Editing a nanobody against a YfbM family protein

The target, a YfbM family protein from unclassified Roseateles: MGLYASFRPIDEDTAQSLRDDPEAIERLYDEEEEIEDPADLGIVDVDKAWHGLHFLLSAIAEAAGAGEDAPLAQAVLGGDPVSEDEDVRVLDAAKVREIADALATITEDQLRQAFDPEAMAAADIYPDIWVRDGEEALDYLLHYFPALAGFYRATAASGRGALLSIG

The starting nanobody: QVQLVESGGGLVQAGDSLRLSCAASGLRFRLSTLGWFRQAPGREREFVASISFLGKTRYGTDSVKGRFAISRDNAKNTMYLQMNSLKPEDTAVYYCAARSAANPFGTFQYWGQGTQVTVSS

Residues are numbered sequentially along each chain, without an antibody scheme. The binder's CDR1 loop lies near target Glu86, Asp87 and Arg89. CDR2 meets target Trp50, His51, Asp124 and Tyr126, while CDR3 follows the target helix bearing His54, Phe55 and Ser58. All structures and binding effects here are computed rather than measured, and may be mistaken.

Problem, round 1. In CDR2, Phe53 rests against target Trp50, His51 and Tyr126. How does Phe53→Tyr affect this binder compared with the starting design?

Solution. It is predicted to underperform, so the start remains the running best. Tyrosine hydrogen-bonds to target His51 and the Tyr126 backbone and touches Leu3, but leaves Trp50. The bonds may not repay the lost packing and the cost of burying a hydroxyl.

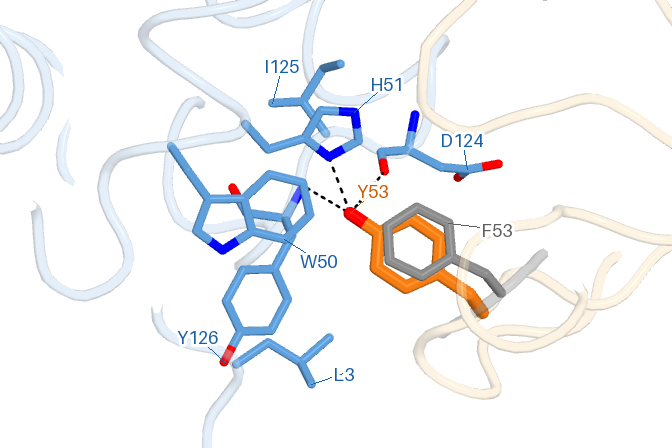
Phe53→Tyr near target Trp50, His51 and Tyr126, with the old side chain gray, the new one orange and target residues blue. Here and below, any dashes link polar atoms that lie close in one sampled model; the text goes by what most predictions agree on, which may be fewer bonds.

Problem, round 2. Pro104 in CDR3 sits against target Phe55 and Ser58. Does the Pro104→Trp variant retain less affinity than the running best?

Solution. Yes, it is predicted to retain less. Tryptophan extends to target Ala59 and Glu62, while binder Phe105 loses Ala59. A large ring may crowd the loop against this helix.

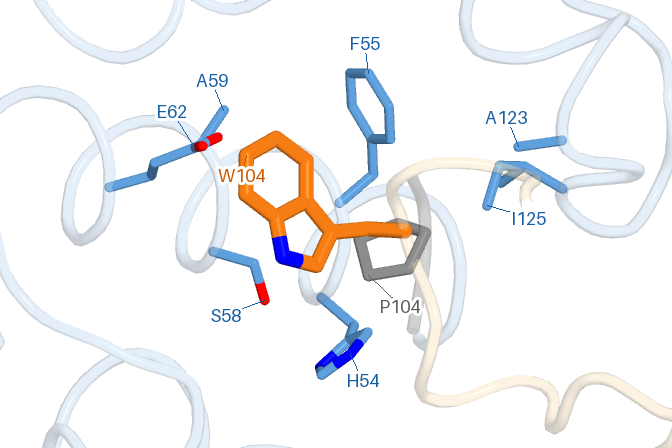
Pro104→Trp beside target Phe55, Ser58, Ala59 and Glu62.

Problem, round 3. Phe105 in CDR3 covers target Ser58, Ala59 and Glu62. Which direction does binding move with Phe105→Asn?

Solution. Nowhere; predicted binding stays about flat, and the edit is not kept. Asparagine makes no lasting target contact, which suggests that the ring's packing contributes little.

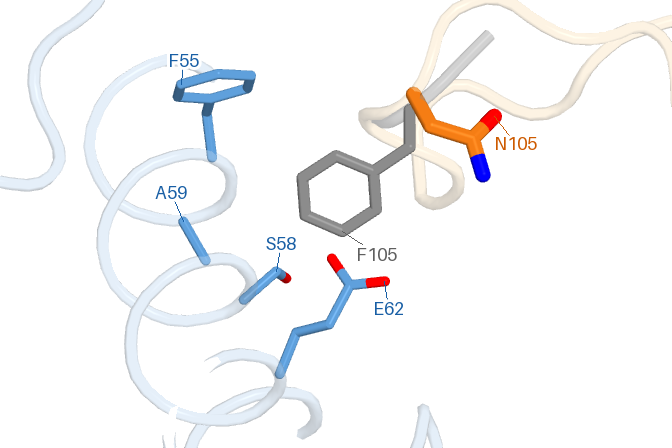
Phe105→Asn near target Ser58, Ala59 and Glu62.

Problem, round 4. Leu31 in CDR1 touches target Ile166, and Pro104 in CDR3 touches target Phe55 and Ser58. Will Leu31→Ile/Pro104→Ala let the binder engage the target more strongly?

Solution. No, about as strongly in the prediction, so the running best stands. Ile31 meets target Trp50 instead, and Ala104 keeps only target Phe55. Proline's rigid ring seems dispensable, although the edits could offset each other.

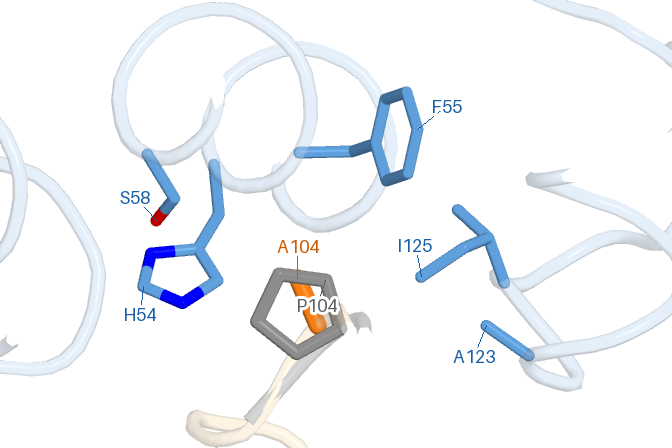
Pro104→Ala beside target Phe55 and Ser58.

Problem, round 5. Together, binder Pro104 and Phe105 span target Phe55, Ser58, Ala59 and Glu62. True or false: compared with the running best, Pro104→Thr/Phe105→Ser changes binding very little.

Solution. False; predicted binding improves, and both edits enter the running best. Thr104 touches only target Phe55, and Ser105 has no stable partner. The contacts do not explain the gain, though small polar residues may suit a partly exposed loop. Neither edit can be credited alone.

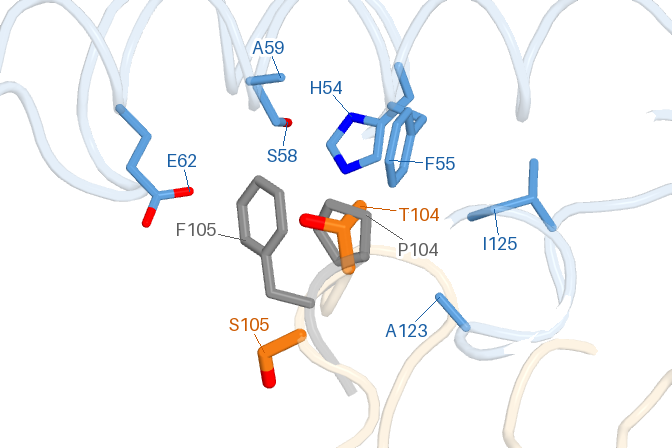
Pro104→Thr/Phe105→Ser along target Phe55, Ser58, Ala59 and Glu62.

Problem, round 6. Leu54 in CDR2 leans on target Tyr126. How does Leu54→Glu compare with the running best?

Solution. It is expected to outperform it, and Glu54 is carried forward. Glutamate keeps target Tyr126 and adds Pro127, while binder Arg58 gains a hydrogen bond to the target Ala121 backbone. Glutamate's carbon stem may supply the packing while its charged tip stays in water.

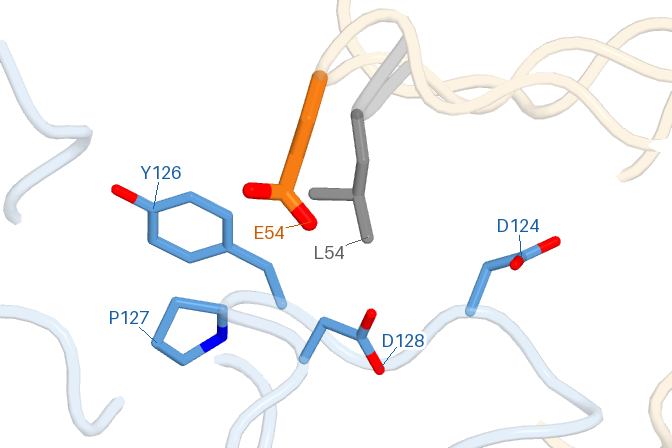
Leu54→Glu beside target Tyr126, Pro127 and Asp128.

Problem, round 7. Binder Phe53 now contacts target Leu3, Trp50, His51 and Tyr126. Ala102 in CDR3 touches target Leu77 and hydrogen-bonds through its backbone to target His54. Does Phe53→Met/Ala102→Ser retain less affinity than the running best?

Solution. No, it is predicted to hold more, and both edits are kept. Met53 lies against target Trp50 and Tyr126, Ser102 preserves alanine's contacts, and binder Lys56 reaches target Asp128. Flexible methionine may fit the aromatic rings better, but serine could also contribute.

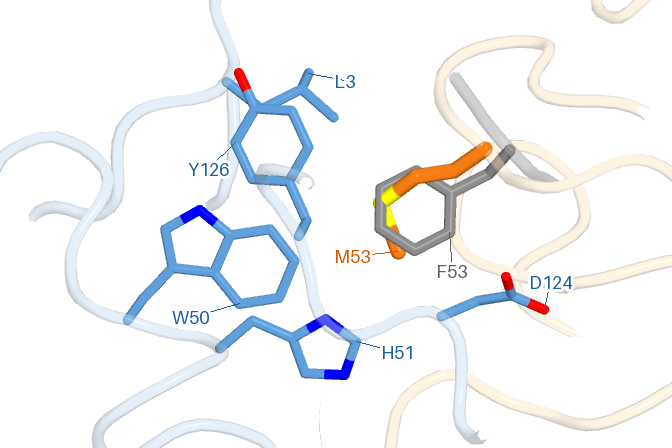
Phe53→Met among target Leu3, Trp50, His51 and Tyr126.

Problem, round 8. Thr33 in CDR1 hydrogen-bonds to target Asp124. Which direction does binding move with Thr33→Lys?

Solution. Downward, by prediction, so Thr33 stays. Lysine forms a salt bridge with target Asp124, but binder Ser52, Lys56 and Arg58 lose contacts with target Asp124, Asp128 and Ala121, respectively. The longer side chain probably disturbs its neighbours.

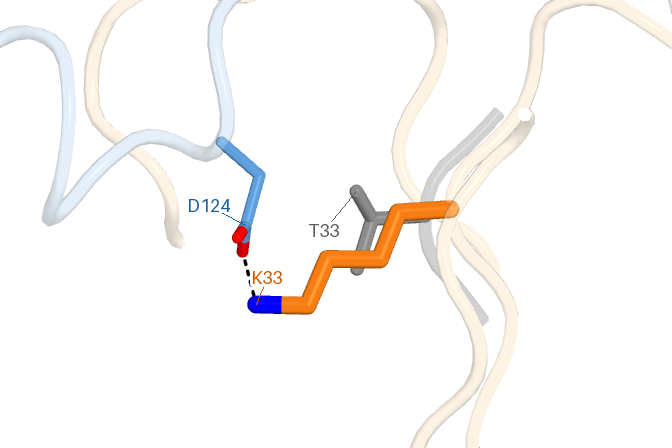
Thr33→Lys beside target Asp124.

Problem, round 9. Arg28 in CDR1 bonds to the target Glu86 backbone and lies against the like-charged target Arg89. Arg99 in CDR3 touches target Ala123 and forms a salt bridge with Asp124. Will Arg28→Lys/Arg99→Phe let the binder engage more strongly?

Solution. No, modelled binding is about as strong, and neither edit is kept. Lys28 bonds to the backbone of target Ser83 and Glu86 and touches Asp87. Phe99 covers target Ala123 and Asp124, so packing may substitute for the salt bridge.

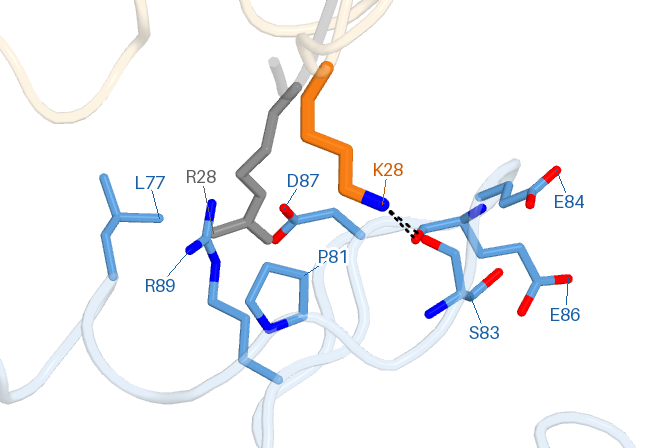
Arg28→Lys near target Ser83, Glu86, Asp87 and Arg89.

Problem, round 10. Binder Glu54 runs along target Tyr126, Pro127 and Asp128, bonding to the Asp128 backbone, and binder Thr104 touches target Phe55. True or false: Glu54→Phe/Thr104→Tyr changes binding very little.

Solution. False; computed binding deteriorates, and the pair is dropped. Phe54 touches target Asp124, Tyr126 and Asp128 without the backbone bond. Tyr104 stretches along the target helix and hydrogen-bonds to Glu62. Either the lost bond or bulk at 104, as in round 2, could be responsible.

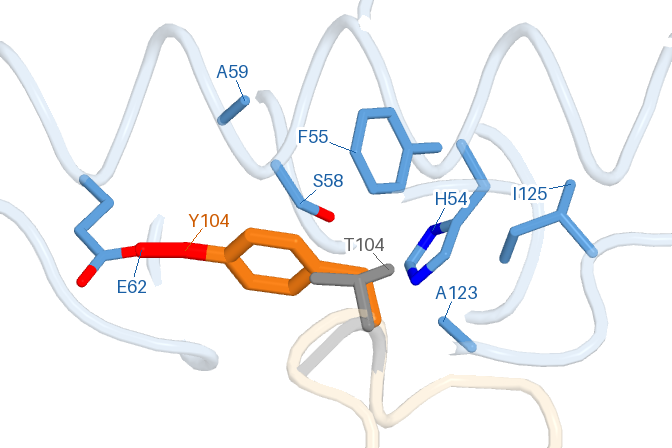
Thr104→Tyr beside target Phe55, Ser58, Ala59 and Glu62.

Problem, round 11. Leu27 in CDR1 grazes target Glu86, while binder Arg99 touches target Ala123 and pairs with Asp124. How does Leu27→Phe/Arg99→Trp compare with the running best?

Solution. It is predicted to roughly match the running best, which stands. Phe27 remains peripheral, and Trp99 covers target Ala123 and Asp124, hydrogen-bonding to the Ala123 backbone. Again, an aromatic ring seems able to replace arginine here.

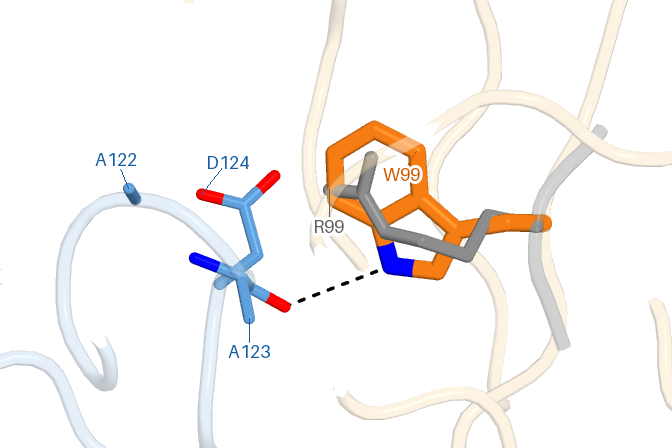
Arg99→Trp near target Ala122, Ala123 and Asp124.

Problem, round 12. In CDR2, Glu54 contacts target Tyr126 through Asp128, while Arg58 bonds to the target Ala121 backbone and forms a salt bridge with Asp124. Does Glu54→Arg/Arg58→His retain less affinity?

Solution. Yes, predicted affinity falls, and both edits are set aside. Arg54 keeps target Tyr126 and Pro127 and bonds to the Pro127 backbone, but leaves Asp128. His58 has no persistent contact, probably because it is too short. Either change may carry the cost.

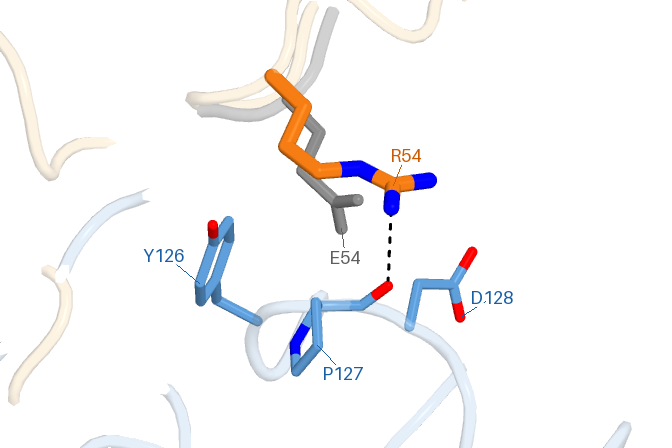
Glu54→Arg beside target Tyr126, Pro127 and Asp128.

Problem, round 13. In CDR3, Arg99 meets target Ala123 and Asp124, and the Ala101 backbone bonds to target His51. Which direction does binding move with Arg99→Met/Ala101→Thr?

Solution. Downward in the prediction, leaving the running best unchanged. Met99 keeps only target Ala123, while Thr101 retains the bond and presses against target Trp50, His51 and Leu77. Losing target Asp124, which both aromatic replacements still touch, may matter, or threonine may crowd its site.

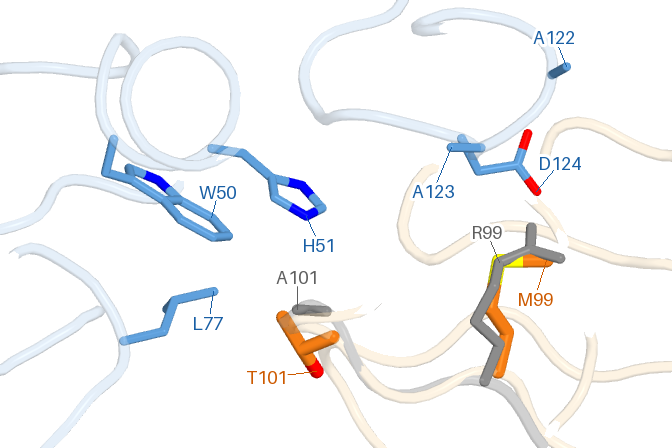
Arg99→Met/Ala101→Thr with target Trp50, His51, Leu77, Ala123 and Asp124.

Problem, round 14. Binder Arg28 contacts target Glu86 and Arg89, and binder Thr104 rests on target Phe55. Will Arg28→Tyr/Thr104→Glu let the binder engage more strongly?

Solution. No, it is predicted to engage far less strongly, and the pair is discarded. Tyr28 keeps the bond to the target Glu86 backbone and reaches Pro81. Glu104 touches target Phe55 and Ser58 but brings its negative charge near Glu62. Repulsion is a plausible cause, though neither edit is tested alone.

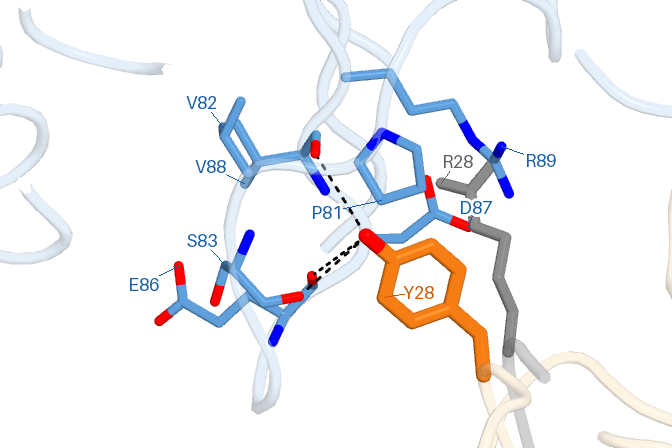
Arg28→Tyr near target Pro81, Glu86 and Arg89.

Problem, round 15. Binder Thr33 bonds to target Asp124, and binder Thr104 touches target Phe55. True or false: Thr33→Ile/Thr104→Lys changes binding very little.

Solution. False; modelled binding deteriorates, so both threonines stay. Ile33 touches target Asp124 without a hydrogen bond, and Lys104 extends along the helix to a salt bridge with target Glu62. That attraction apparently fails to offset the lost bond, the added length at 104, or both.

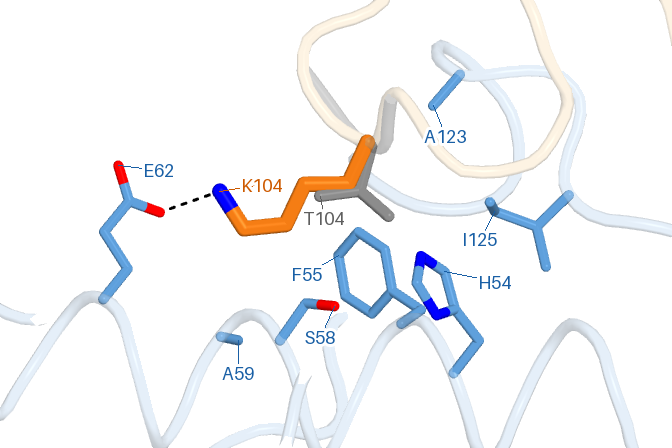
Thr104→Lys beside target Phe55, Ser58, Ala59 and Glu62.

Problem, round 16. Leu27 in CDR1 only brushes target Glu86. How does Leu27→Ile compare with the running best?

Solution. It is expected to bind about equally and is not adopted. Ile27 has no consistent target contact, while binder Leu31 picks up target Asp87. Position 27 seems too peripheral for this swap to matter.

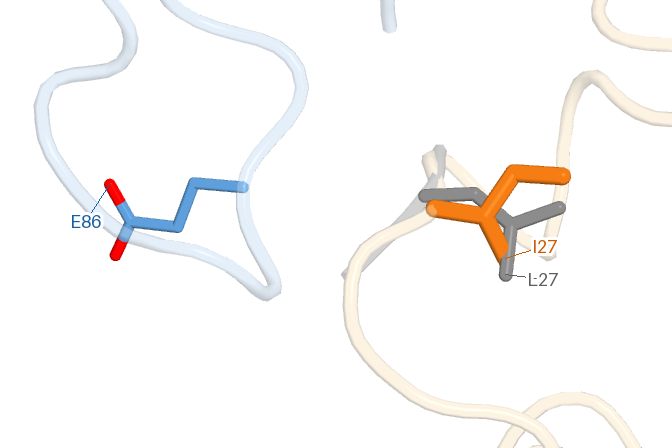
Leu27→Ile near target Glu86.

The overall best design comes from round 7 and carries Phe53→Met/Leu54→Glu/Ala102→Ser/Pro104→Thr/Phe105→Ser. It is predicted to bind far better than the start, with a confidently modelled interface.

Its sequence: QVQLVESGGGLVQAGDSLRLSCAASGLRFRLSTLGWFRQAPGREREFVASISMEGKTRYGTDSVKGRFAISRDNAKNTMYLQMNSLKPEDTAVYYCAARSASNTSGTFQYWGQGTQVTVSS

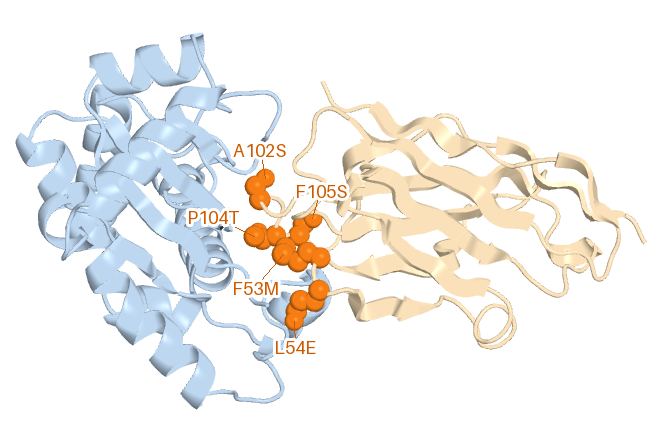
The whole final complex, with the target pale blue, the binder pale orange and side chains that differ from the start as orange spheres.

Against this target, the predictions favor a polar network around target Asp124, supplied by binder Thr33, Ser52, Arg58 and Arg99. Beside it, they favor binder Glu54 along target Tyr126 to Asp128, the only gain traced to a single edit, and binder Lys56 paired with target Asp128. Flexible, nonpolar Met53 appears to suit target Trp50 and Tyr126.

In CDR3 they favor small side chains: Ala101 and Ser102 bond through their backbones to target His51 and His54, Thr104 rests on target Phe55, and Ser105 needs no contact. Binder position 27 tolerates other hydrophobic residues, and position 99 appears to accept aromatic rings.

The predictions discourage binder Tyr53, Lys33 and Trp104. With less certainty, because the evidence comes from paired edits, they also discourage other long or charged residues at 104, especially an acid near target Glu62, and giving up the polar bonds of binder Thr33, Glu54 and Arg58.